Biochemist: What is the starting design, and how does it sit?

The target is a bacterial methylated-DNA--[protein]-cysteine S-methyltransferase: MTETIRYALGESSLGTFVAATSARGLVAFEFVDTRPAAALALGARFAGAALIDDAAGLRPVLGTLAAVIDNPVADPGLPLDPRGTDYQIRVWEALRSVPAGRTTSYGEIASRLGAPREAREVGEACAANTIAILIPCHRVLKKDGSLSGYRWGFRRKRQLIAREQAAATFQLA

The 66-residue minibinder starts as: VEPEEDIDPDYFAAMYRHISPEELLAIEREQLRDYPDPADRARLRAAFEVVRARNEARRRRRRRRR

Predicted complex (target, then binder):
């Protein structure tokens, strides 16, 4: 049986994005330039799957993700279907425990995973993430607090951090 | 104070070590969108050249060992 992956493009305050779903949940959430580029990338990643452009069916998901971009502290409750190596999955699970409004370092994540000298490997897993924000690789900085890059541009990383910090300030009272 | 971008070629080379040459170009293009200043763009392009060079050297070493 051929797997079906449904996808659609949405618009947000940080630009155009693609969302893609399997029967299990969100498999991709990425900022993209154009529909053809998004479709090509999805086709390469999910070779052998039936890719269906389904804007109408995904409209609620697109709306939820656009709202997450605006207010990333909200937990939308969307099921995720992250796909990667066992190590990548472990890193991404650890990232999801970093609360909005907080940041961490690559070394701190590596230590949490029992491998404190593997900060480089954590960075590699972050670069491999294709589910933006909900797997919060934007919350991981270098030990000195500087940005080290972001798959979708450092401006988006900086804006997401700032939005999360502003929201968390209102929660401290 | 907001975090600032640090364009460190050694750190980028570690982070992107398994990324294909085609995907590296896409990532570089996305990051260049954030840098209107030509000097910063030159620094970023140079950093991605280091990444590509180190990734190519790793592929050569693997071939020689095999």

Structural biologist: Every structure and outcome here is a computed prediction, with no laboratory measurement behind it. The binder's acidic opening loop lies along the target's Lys142, Leu147, Phe154 and Arg158. Its first helix rests against the target's Ala127 and Ser148, while its second offers carboxylates to the target's Arg151 and Arg156.

Biochemist: What comes of changing Pro3 to Ser, Ala14 to Tyr and Asp34 to Asn together?

Structural biologist: The combination is predicted to impair binding. Originally, Pro3 touches the target's Leu147, Ala14 its Arg120, and Asp34 its Phe154 and Arg155. The new design has no reliable placement, and blame cannot be divided among the edits. The starting design remains the incumbent, the best so far.

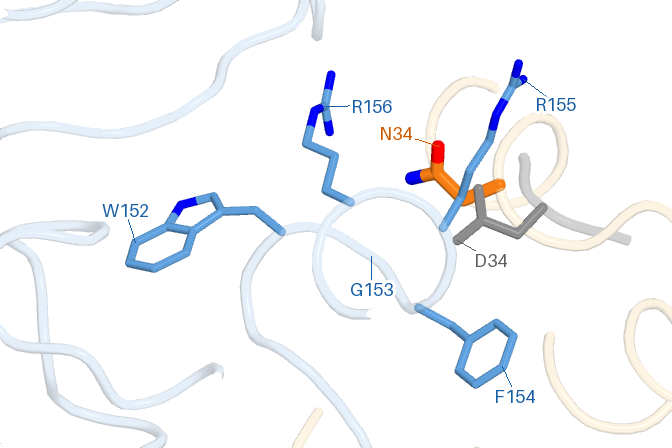
Asp34 to Asn near the target's Phe154 and Arg155, with the old side chain gray, the new one orange and target residues blue. The close-ups each come from a single predicted structure, whose polar contacts are dashed; the discussion ignores those that don't recur across predictions.

Biochemist: And Glu4 to Asp?

Structural biologist: It is predicted to destabilize the complex and is dropped. Glu4, in the opening loop, makes a backbone-to-backbone hydrogen bond with the target's Leu147. Aspartate could do the same, so the contacts don't explain why its pose is uncertain.

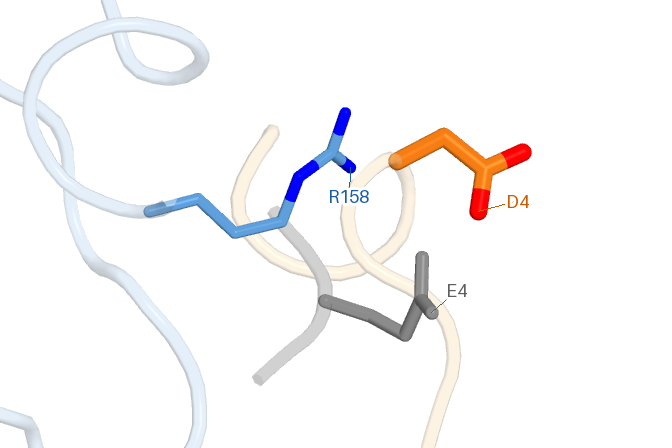
Glu4 to Asp, overlaid on the earlier pose, by the target's Arg158.

Biochemist: What about Tyr16 to Phe, in the first helix?

Structural biologist: That edit is predicted to improve binding, giving a new incumbent. The ring trades the target's Ala127 for Arg151, and the binder's Ile7 and Phe12 gain contact with the target's Phe154, although Asp34 loses hydrogen bonds. Shedding the hydroxyl may let the ring settle more easily against arginine's long side chain.

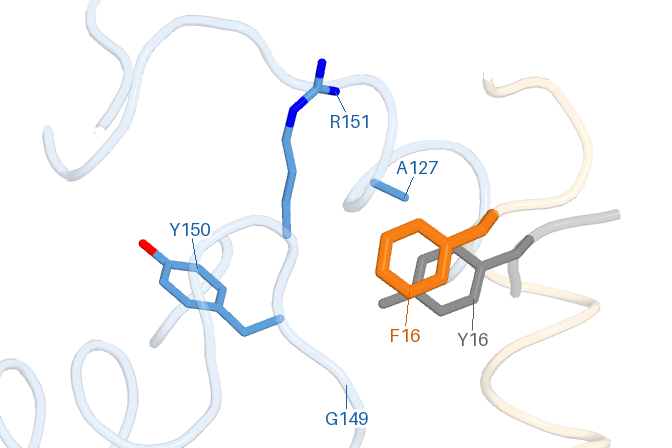
Tyr16 to Phe among the target's Ala127, Tyr150 and Arg151.

Biochemist: Suppose we combine Asp6 to Leu, Ala14 to Gly and Ile27 to Met.

Structural biologist: Together they are predicted to impair binding severely, leaving no trustworthy pose, and none is kept. The binder's Ala14 and Ile27 only graze the target, but Asp6 pairs with the target's Lys142. Leucine cannot form that salt bridge, and glycine tends to loosen helices; either could contribute.

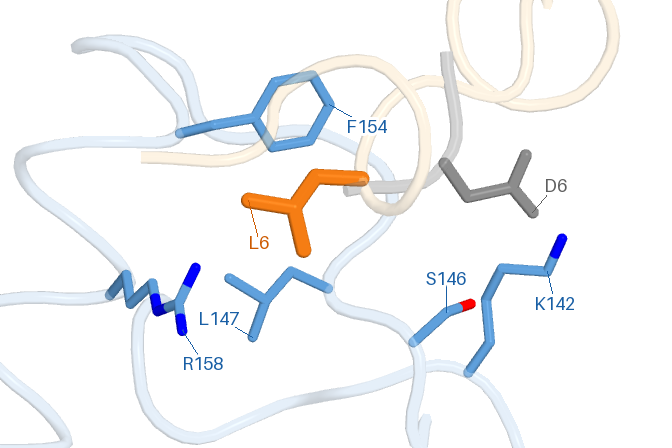
Asp6 to Leu near the target's Lys142 and Leu147.

Biochemist: How does Asp34 to Glu fare, in the second helix?

Structural biologist: It is predicted to destabilize the complex, so aspartate stays. Both rest on the target's Arg155, but glutamate gives up a backbone hydrogen bond there and forms a salt bridge with the target's Arg156. The shorter side chain perhaps fits better; a new salt bridge is no guarantee of a gain.

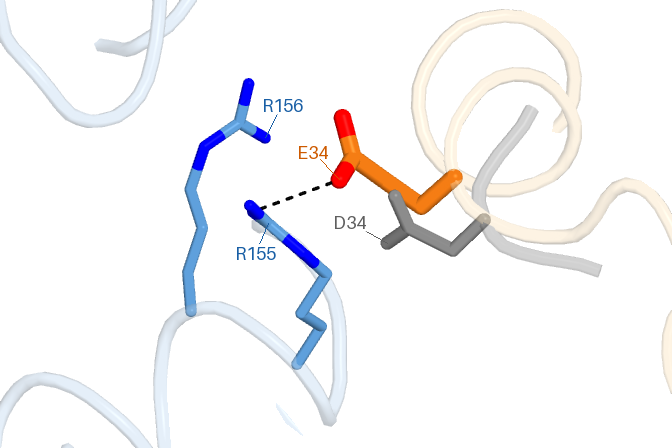
Asp34 to Glu beside the target's Arg155 and Arg156.

Biochemist: Back in the first helix, what does Met15 to His do?

Structural biologist: It is predicted to impair binding sharply, and the incumbent stands. Met15 nestles against the target's Ala127 and Gly149, whereas the histidine design cannot be placed with confidence. A rigid, polar ring probably suits that close, nonpolar contact less than flexible methionine does.

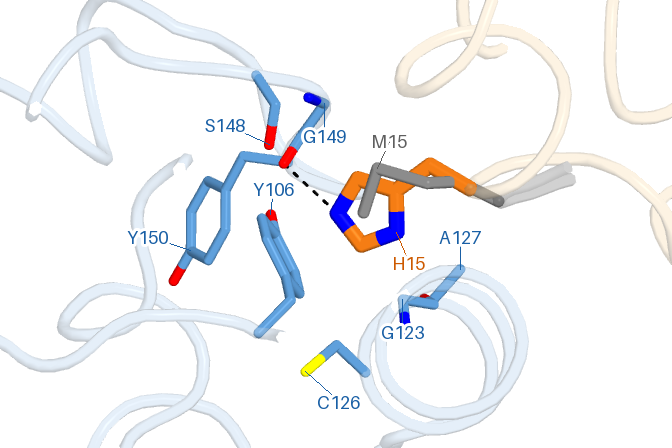
Met15 to His near the target's Ala127, Ser148 and Gly149.

Biochemist: Take Glu5 to Asp with Tyr35 to Arg.

Structural biologist: This pair is predicted to stabilize the complex, and both edits carry forward. Asp5 preserves glutamate's contact with the target's Phe154 and salt bridge to its Arg158. Binder position 35, in the loop after the second helix, only skims the target before and after. Elsewhere, the binder's Ile19 reaches the target's Ala127 and Phe16 moves from its Arg151 to its Gly149, but no clear cause emerges.

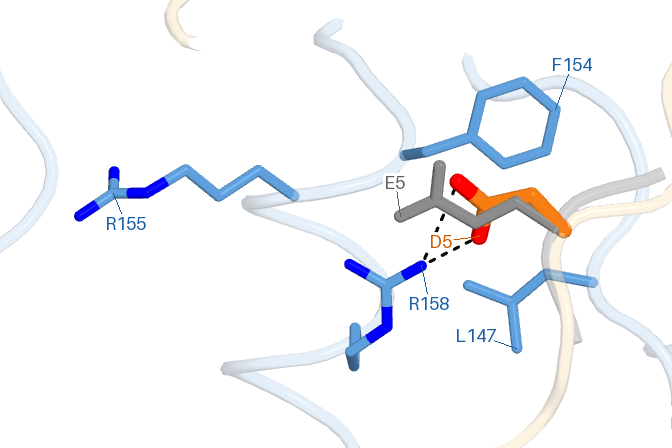
Glu5 to Asp beside the target's Phe154 and Arg158.

Biochemist: What if we keep Asp5 and revert Arg35 to Tyr?

Structural biologist: The reversal is predicted to impair binding, so arginine stays. Tyrosine leans on the target's Arg155, but the pose shifts: the binder's Pro3 and Glu4 lose the target's Leu147, and Asp5 loses its Phe154. Arginine helps in this background, perhaps through how the whole binder sits.

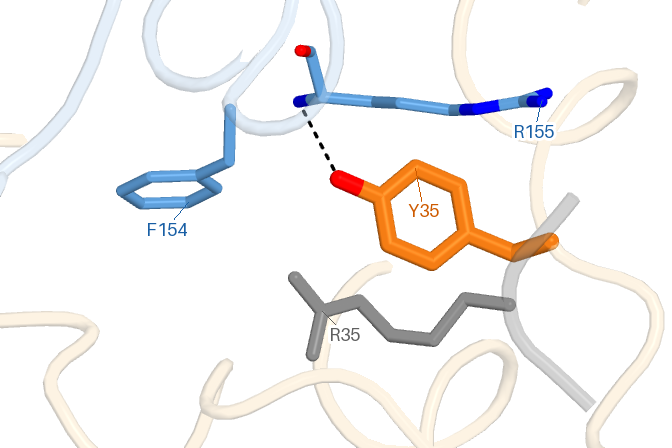
Arg35 to Tyr near the target's Phe154 and Arg155.

Biochemist: Now consider Tyr11 to Glu, Ile27 to Met and Glu30 to Asp.

Structural biologist: The set is predicted to improve binding and becomes the incumbent. Tyr11 lay against the target's Tyr106, Lys142 and Ser148; glutamate keeps the serine contact, forms a salt bridge with the lysine and hydrogen-bonds to the target's Gly149 backbone. Met27, like isoleucine, rests on the target's Arg151. Asp30 retains the salt bridge to the target's Arg156 without crowding the like-charged target Asp33. Better charge matching is plausible, though no edit can be credited alone.

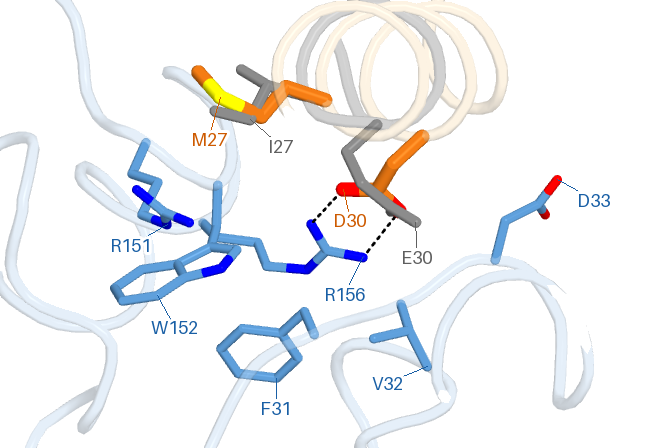
Glu30 to Asp and Ile27 to Met, with the old binder overlaid on the new pose, near the target's Asp33, Arg151 and Arg156.

Biochemist: What happens with Arg17 to Glu, Asp30 to Ser and Gln31 to Leu?

Structural biologist: They are predicted to destabilize the complex greatly, and the incumbent holds. No dependable pose emerges. Position 17 would put an acid beside the target's Glu124, and serine cannot replace Asp30's salt bridge to its Arg156. Leucine also lacks the amide with which Gln31 can hydrogen-bond to the target's Tyr150 and Arg151 backbone. Any of these could matter.

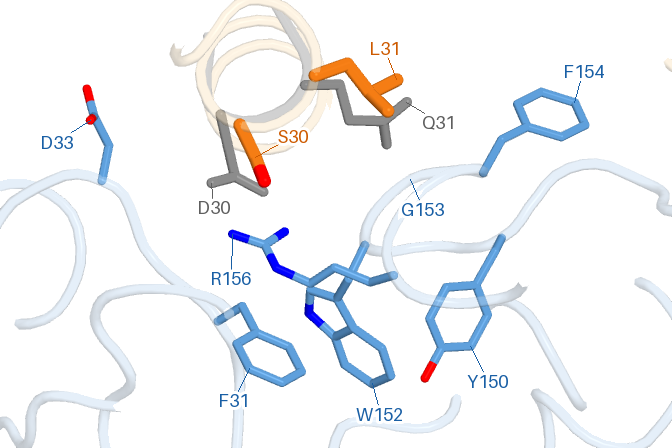
Gln31 to Leu and Asp30 to Ser, overlaid on the earlier pose, near the target's Tyr150, Trp152 and Arg156.

Biochemist: And Glu11 to Asp alongside Gln31 to Lys?

Structural biologist: Here too the edits are predicted to impair binding heavily, with no convincing placement, and both are discarded. Aspartate may be too short to bridge the target's Lys142 and Gly149. Lysine would bring positive charge to an arginine-rich loop, where Gln31 fits against the target's Trp152 and Gly153. The effects cannot be separated.

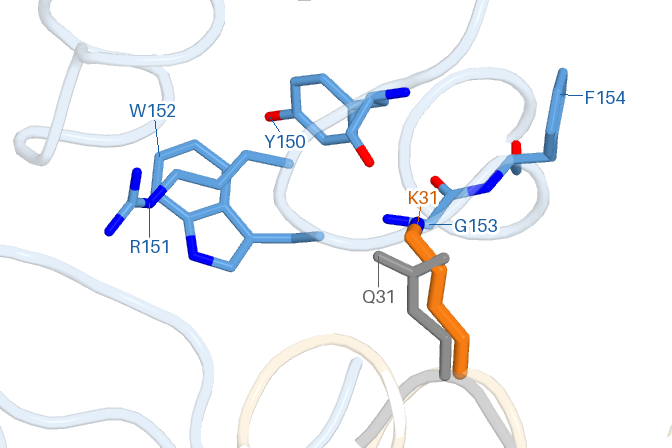
Gln31 to Lys, overlaid on the earlier pose, along the target's loop from Tyr150 to Phe154.

Biochemist: How about Glu4 to Asp with Asp30 to Glu?

Structural biologist: That design is predicted to destabilize the complex and is set aside. Glu4 has no consistent partner by now, and Asp4 gains a salt bridge to the target's Arg158. Glu30 still pairs with the target's Arg156 but also presses on its Phe31, Val32 and Asp33. Crowding the acids might cost something, although Asp4 also fared poorly alone.

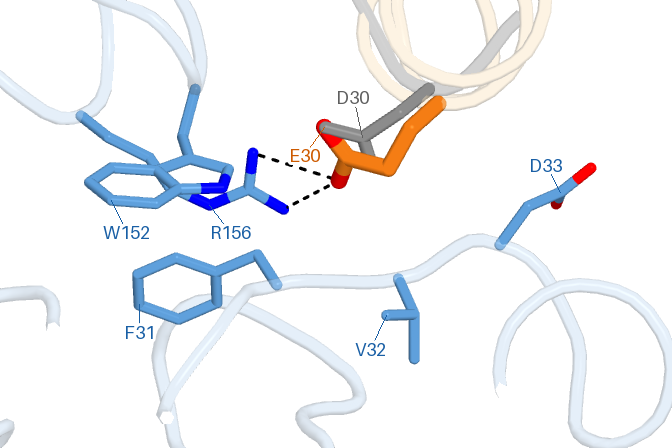
Asp30 to Glu beside the target's Phe31, Val32, Asp33 and Arg156.

Biochemist: What does Arg29 to Ala do in the second helix?

Structural biologist: It is predicted to impair binding, so Arg29 is retained. Arginine only brushes the target's Asp33, whereas alanine sits against it. The contacts show no obvious penalty, but the positive charge may help offset neighboring acids from a distance.

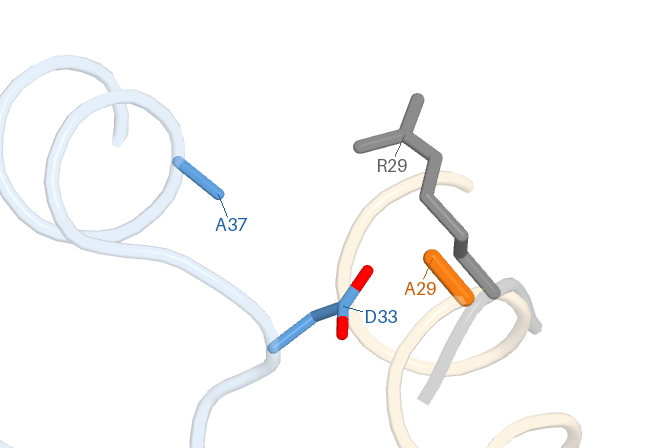
Arg29 to Ala near the target's Asp33 and Ala37.

Biochemist: And Asp34 to Arg?

Structural biologist: This edit is predicted to destabilize the complex drastically and is rejected. In the incumbent, Asp34 forms a salt bridge with the target's Arg155; with arginine there, the pose is unresolved. Repulsion and bulk are likely reasons, and the earlier glutamate result suggests that length matters as well as charge.

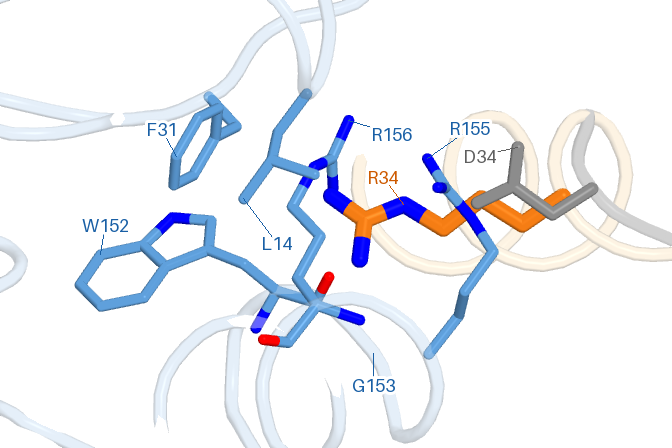
Asp34 to Arg, overlaid on the earlier pose, near the target's Arg155 and Arg156.

Biochemist: What of Glu23 to Val, earlier in that helix?

Structural biologist: It is predicted to leave binding essentially unchanged, and the incumbent keeps its glutamate. Valine loses the salt bridge to the target's Arg151, while the binder's Phe12 and Phe16 gain contact with the target's Gly149. Either that packing compensates or the salt bridge contributes little.

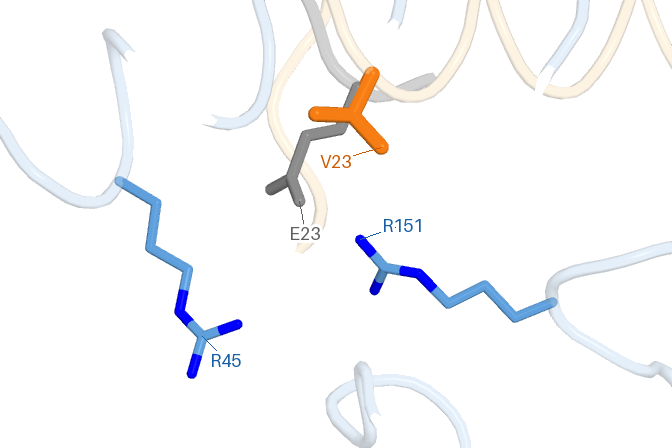
Glu23 to Val near the target's Arg45 and Arg151.

Biochemist: How does Arg35 to Tyr fare on the present incumbent?

Structural biologist: This time it is predicted to stabilize the complex and is kept. Either residue just grazes the target's Phe154. However, the binder's Arg17 gains a salt bridge with the target's Glu124, and its Arg33 no longer crowds the target's Arg156. The effect looks indirect: the same edit had the opposite outcome before binder positions 11, 27 and 30 changed.

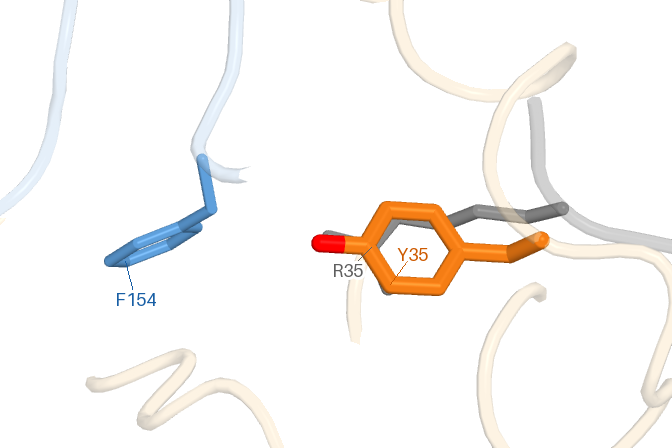
Arg35 to Tyr beside the target's Phe154.

Biochemist: Which design comes out best overall?

Structural biologist: That one, which carries Glu5 to Asp, Tyr11 to Glu, Tyr16 to Phe, Ile27 to Met and Glu30 to Asp. It is predicted to improve binding greatly over the start, with a confidently modelled interface.

Its sequence is: VEPEDDIDPDEFAAMFRHISPEELLAMERDQLRDYPDPADRARLRAAFEVVRARNEARRRRRRRRR

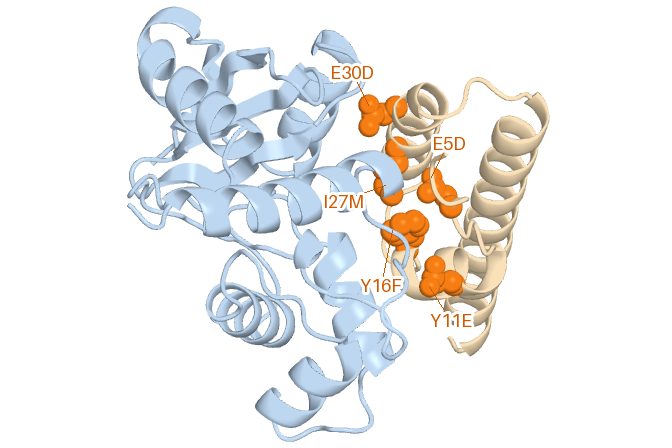
The whole final complex, with the target pale blue, the binder pale orange and side chains differing from the start as orange spheres.

Biochemist: So what does this target want from a binder?

Structural biologist: The predictions favor acids facing its basic residues: binder Asp5 toward target Arg158, Asp6 and Glu11 toward Lys142, Asp30 toward Arg156, and Asp34 by Arg155. Between these, they favor nonpolar packing, with binder Met15 on target Gly149 and Phe16 against Ala127, Tyr150 and Arg151. They also favor keeping the binder's Gln31 amide against the target's loop backbone, and its Arg17 and Arg29 near target acids. Support for positions 5, 6, 11, 17, 30 and 31 comes only from combined edits.

On the binder, they argue against histidine at 15, a longer or positive side chain at 34, and aspartate at 4. Position 23 tolerates losing its charge, while the preference at 35 depends on the rest of the sequence.